The target is [ribosomal protein bS18]-alanine N-acetyltransferase from Desulfovibrionaceae.

Target sequence: MSLPAGDTAPRRLTAGDAAAMQALEAACFSLPWSEEQCRAAFSQQAFVAYGLEEAGVLQGYISLYQAADELEVLNLAVLPVARRQGLGERLLRTALQEAEKTGINRALLEVRTGNAPAIALYEKCGFVRVGKRPRYYADTGEDALIYQCDLAPQD

Starting minibinder sequence: QDIKFVKAEKLYEDNKIAVYKIYDEYGKAFEFTFLKDENGNLIVDPIEYSYKLTMLAFLFLVELQ

All structures and outcomes here are computed predictions, not laboratory measurements.

Is predicted binding lost with methionine in place of the binder's Val44 and lysine in place of Tyr51? Yes, it declines. Both original residues rest against the target's Tyr65, and between them they make backbone hydrogen bonds to its Gln44, Tyr65 and Glu72. The variant cannot be placed reliably on the target, so its contacts are unknown, and the starting design stays.

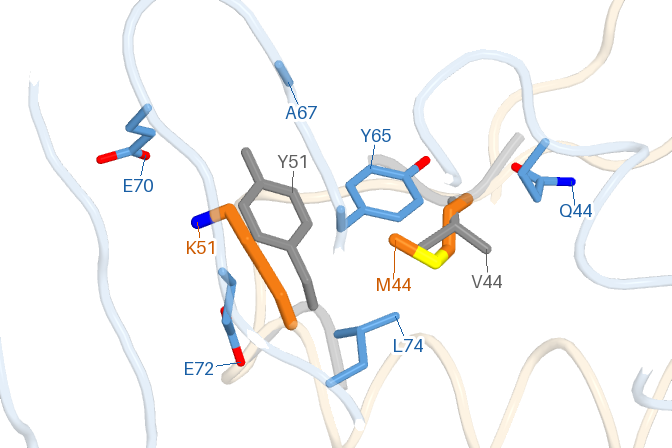
Lys51 and Met44, overlaid on the earlier pose near target Gln44, Tyr65 and Glu72, with old side chains gray, new ones orange and target residues blue. Throughout, dashed lines are the polar contacts of just the one model drawn; some don't hold up in repeat predictions, and the text doesn't count them.

Good or bad for binding: phenylalanine in place of Leu53 and isoleucine in place of Phe58? Bad, the prediction says. Position 53 loses its contact with the target's Tyr136, and Ile58 only grazes target Gln44, where the ring used to lie. The binder's Val44 and Val62 also lose contacts, suggesting a wider disturbance.

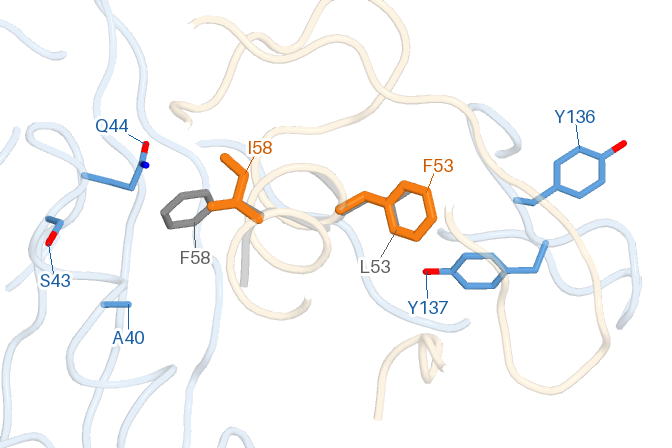
Phe53 and Ile58, with target Gln44 and Tyr136.

Do methionine in place of Tyr51 and glutamate in place of Leu56 improve recognition of the target? Yes, predicted recognition improves, and this becomes the best design so far. Met51 keeps the contacts with target Tyr65 and Glu72, while Glu56 touches target Trp33 less than leucine did. The benefit may lie elsewhere: the binder's Gln1 now meets Trp33, and its Asp2 gains a salt bridge to target Arg112 and contact with Tyr137. Neither substitution can be credited alone.

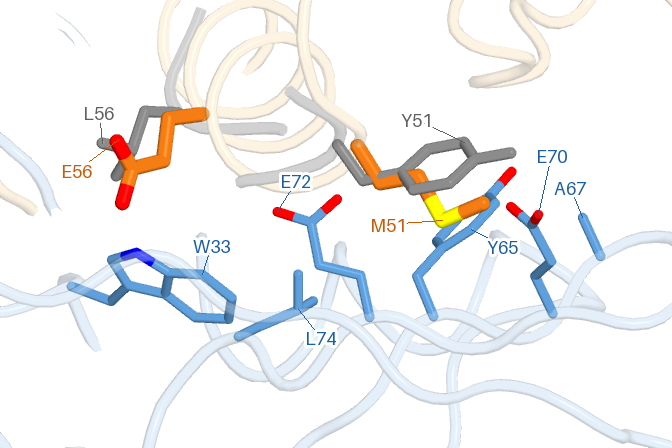
Met51 and Glu56, with target Trp33, Tyr65 and Glu72.

Is it true that tyrosine in place of Phe58 and glutamine in place of Glu63 would leave binding unaffected? Yes, modelled binding is essentially unaffected, and neither is kept. Tyr58 stays against target Gln44 and adds a hydrogen bond to Ser43. Position 63 trades its hydrogen bond with target Ser34 for one with Gln37.

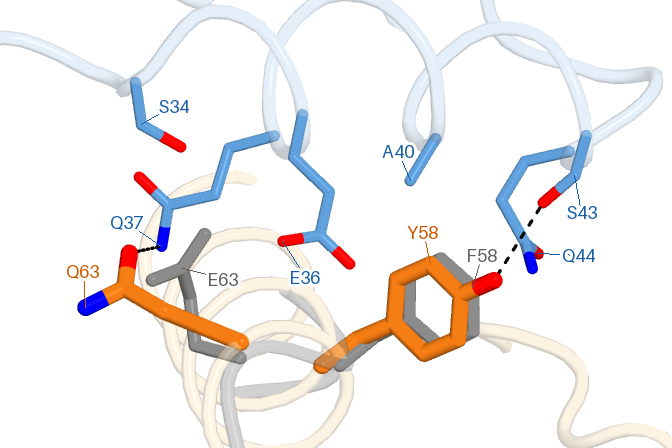
Tyr58 and Gln63, with target Ser34, Gln37, Ser43 and Gln44.

In what direction, if any, would histidine in place of Val44 and methionine in place of Phe58 move binding? Sharply downward, by prediction. Met58 still lies against target Gln44. His44 keeps contact with target Tyr65 but loses valine's packing against Gln44 and the backbone hydrogen bonds to both, making it the likelier cause.

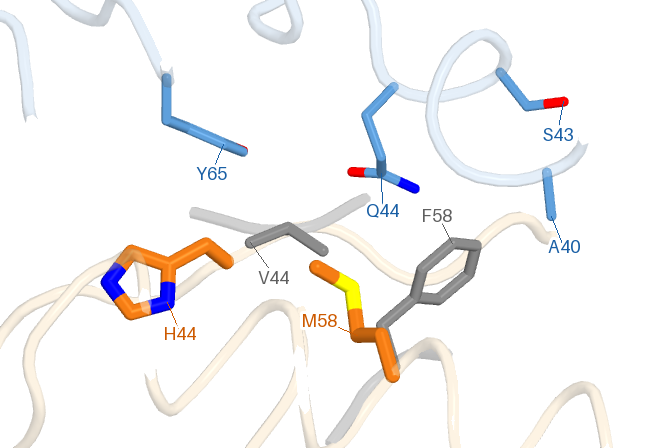
His44 and Met58, with target Gln44 and Tyr65.

Should I expect methionine in place of Ile3 and arginine in place of Lys52 to leave binding intact, or change it? Expect it intact, with neither carried forward. Arg52 adds hydrogen bonds to the target's Asn75 and Val73 backbone, but binder positions 51 and 52 lose their backbone bonds to target Glu72. Met3 only brushes target Leu31 and Tyr136. Gains and losses may cancel.

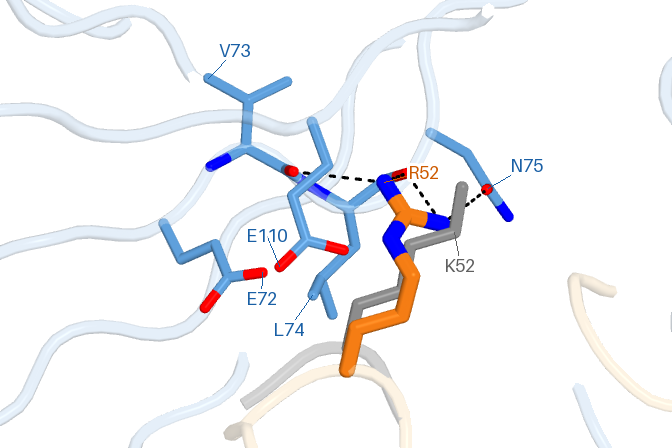
Arginine in place of Lys52, with target Glu72, Val73, Leu74 and Asn75.

Is binding lost with leucine in place of Ile43 and methionine in place of Asp45? No, it is predicted to be preserved, and the best design so far stands. Either side chain at 43 just skims target Gln44, and position 45 gives up only a faint touch on target Tyr65, so little seems to be at stake.

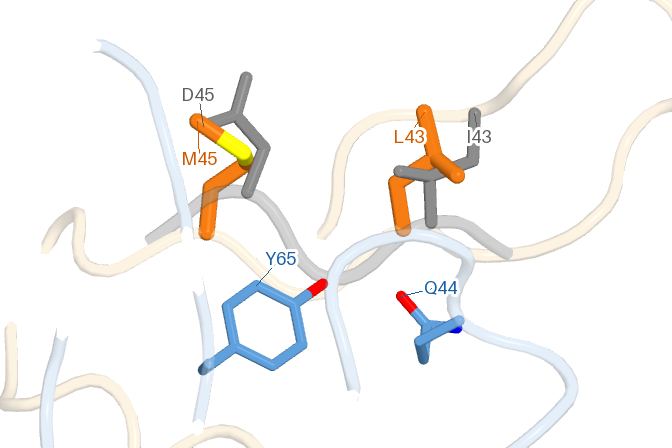
Leu43 and Met45, with target Gln44 and Tyr65.

Good or bad for binding: valine in place of Asp45 and lysine in place of Pro46? Good, as computed, and both join the best design so far. Proline hardly reached target Tyr65, whereas Lys46 forms a salt bridge with target Glu70. Val45 has no lasting contact. Adding a positive charge and removing a negative one plausibly suits this acidic strand, though the two effects are not separated.

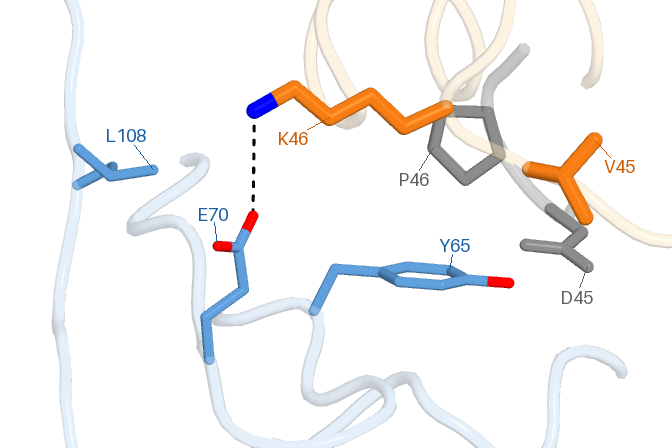
Val45 and Lys46, with target Tyr65 and Glu70.

Do histidine in place of Gln1 and tyrosine in place of Val44 improve recognition of the target? No, predicted recognition worsens greatly. His1 leaves target Leu31 and hydrogen-bonds to Glu25 and Asn75. Tyr44 still contacts target Gln44 and Tyr65, but binder positions 42 and 44 lose their backbone bonds to Gln44, and the binder's Met55 parts from both target residues. The ring may be too bulky here.

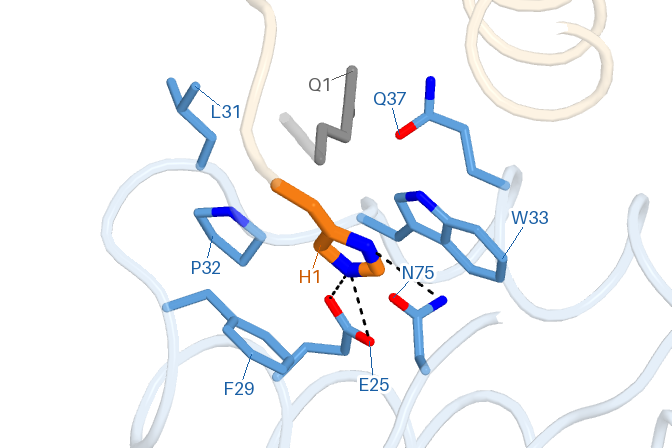
Histidine in place of Gln1, with target Glu25, Leu31, Trp33 and Asn75.

Is it true that proline in place of Glu48 and methionine in place of Glu63 would leave binding unaffected? No, computed binding drops steeply. Met63 touches target Ser34 and Gln37 without glutamate's hydrogen bond, and position 48 has no stable contact before or after. These contacts hardly explain such a fall; proline may strain the loop leading into the binder's helix.

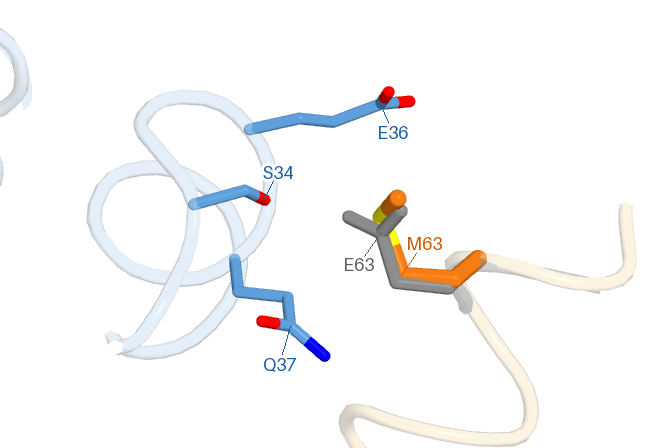
Methionine in place of Glu63, with target Ser34, Glu36 and Gln37.

Which way, if any, would valine in place of Ile3 and phenylalanine in place of Leu59 move binding? Far downward, in the prediction. Position 3 remains marginal. Phe59 meets the same target residues as leucine (Trp33, Gln37, Ala40 and Ala41) but loses the backbone hydrogen bond to Gln37. The binder's Asp2 loses its salt bridge and its Lys46 switches from target Glu70 to Glu72, hinting that the larger ring shifts the whole binder.

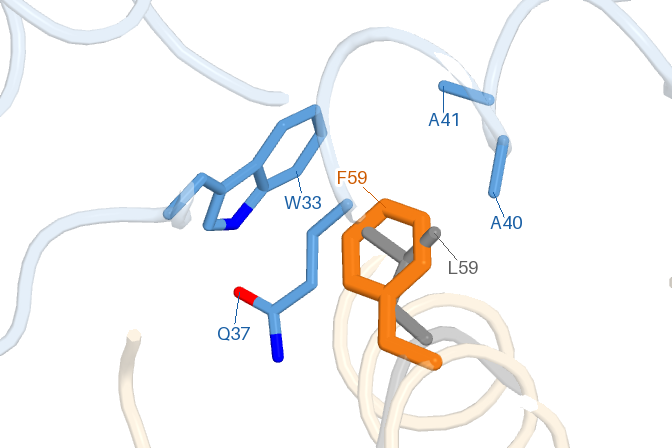
Phenylalanine in place of Leu59, with target Trp33, Gln37, Ala40 and Ala41.

Should I expect leucine in place of Tyr26 and valine in place of Ile43 to leave binding intact, or change it? They leave predicted binding intact and are not kept. Leu26 rests on target Ala138 and Asp139 as tyrosine did, so a ring seems unnecessary there. Val43 stays at the fringe of the interface.

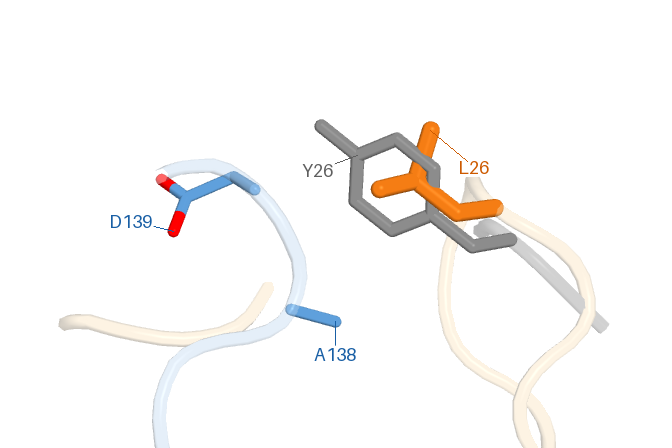
Leucine in place of Tyr26, with target Ala138 and Asp139.

Is binding lost with asparagine in place of Asp2 and leucine in place of Glu56? Yes, modelled binding declines. Neutral Asn2 gives up the salt bridge to target Arg112 and the contact with Tyr137, and the binder's Gln1 comes away from target Leu31 and Trp33. Position 56 grazes Trp33 either way, which points to the lost bridge without proving it responsible.

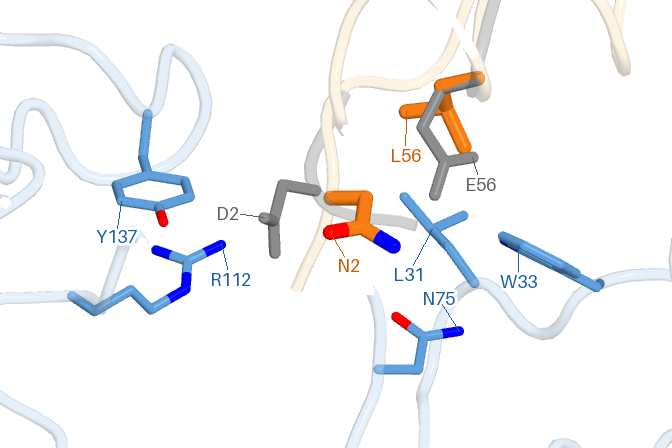
Asn2 and Leu56, with target Trp33, Arg112 and Tyr137.

Good or bad for binding: tyrosine in place of Met51 and leucine in place of Phe58? Neither, by prediction, so the best design so far is unchanged. Tyr51 adds contacts with target Ala67 and Glu70, and Leu58 still meets target Gln44. The binder's Leu59 loses touch with target Ala41, perhaps offsetting any gain.

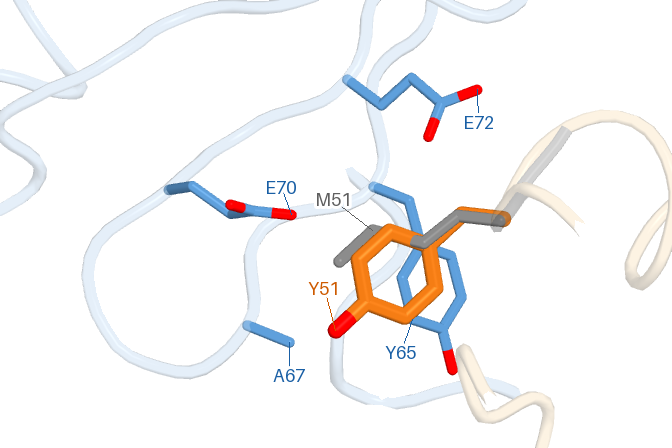
Tyrosine in place of Met51, with target Tyr65, Ala67, Glu70 and Glu72.

Do threonine in place of Val45 and tyrosine in place of Met51 improve recognition of the target? Yes, predicted recognition improves, and both are kept. Tyr51 retains methionine's contacts with target Tyr65 and Glu72 and adds Ala67, this time with the binder's Phe58 present. Thr45, like valine, makes no persistent contact, though a polar side chain may suit that loop. Either substitution could contribute.

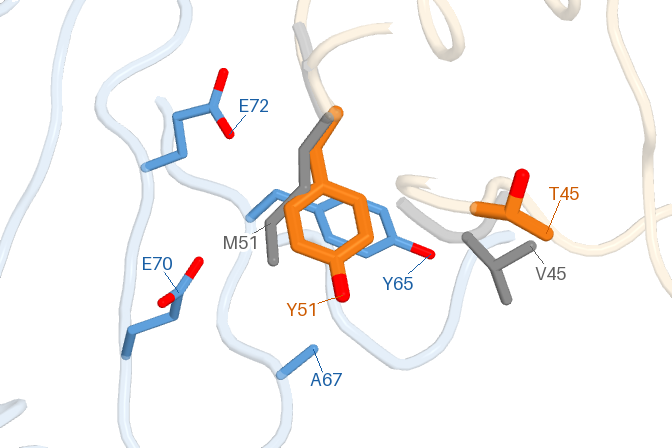
Thr45 and Tyr51, with target Tyr65, Ala67 and Glu72.

Is it true that aspartate in place of the binder's Glu25 and lysine in place of Leu35 would leave binding unaffected? Yes, computed binding is essentially the same, and neither is adopted. Neither position engages the target consistently, before or after.

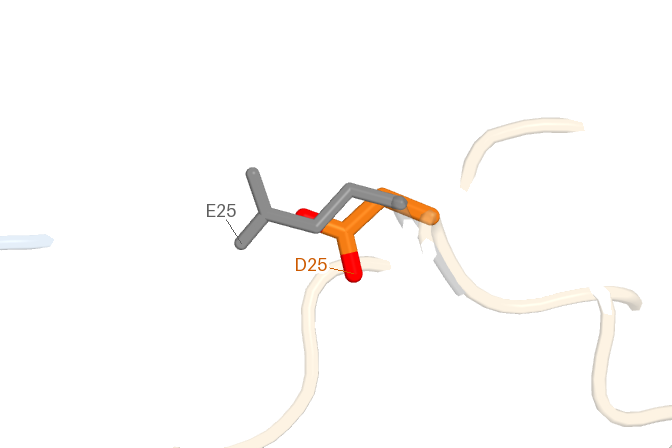
Aspartate in place of Glu25, with no target residue near enough to draw.

The best design overall has threonine in place of Asp45, lysine in place of Pro46 and glutamate in place of Leu56. It is predicted to bind far better than the start, with a confidently modelled interface in which Glu56 rests against target Trp33 and hydrogen-bonds to it.

Final sequence: QDIKFVKAEKLYEDNKIAVYKIYDEYGKAFEFTFLKDENGNLIVTKIEYSYKLTMEAFLFLVELQ

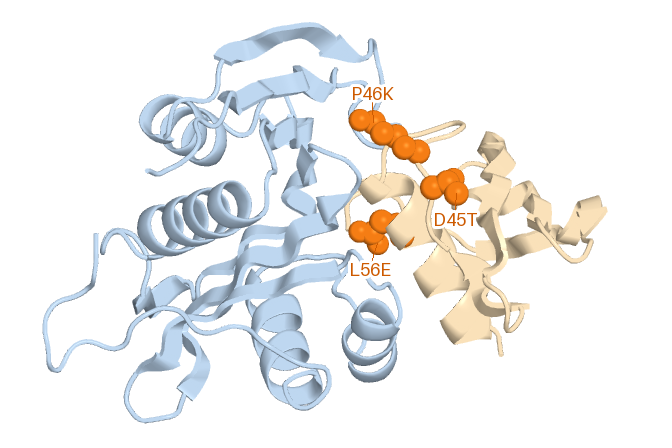
The final complex, with the target pale blue, the binder pale orange and side chains that differ from the start as orange spheres.

For this target, the predictions favor a binder helix that sets Met55 and Leu59 against the surface around the target's Trp33, with Tyr51 on the target's Tyr65 and Lys52 bonding to the strand at Glu72 and Leu74. Beside the helix, they favor a compact valine at binder position 44, with its backbone bonds to target Gln44 and Tyr65. They also favor complementary charges: aspartate at 2 for target Arg112, and lysine at 46 for target Glu70. Glutamate suits binder position 56, while 26 and 43 tolerate other hydrophobic side chains and 58 accepts tyrosine or leucine. Although each was tried only alongside another substitution, the things to avoid appear to be rings at 44 or 59, proline at 48 and loss of the negative charge at 2.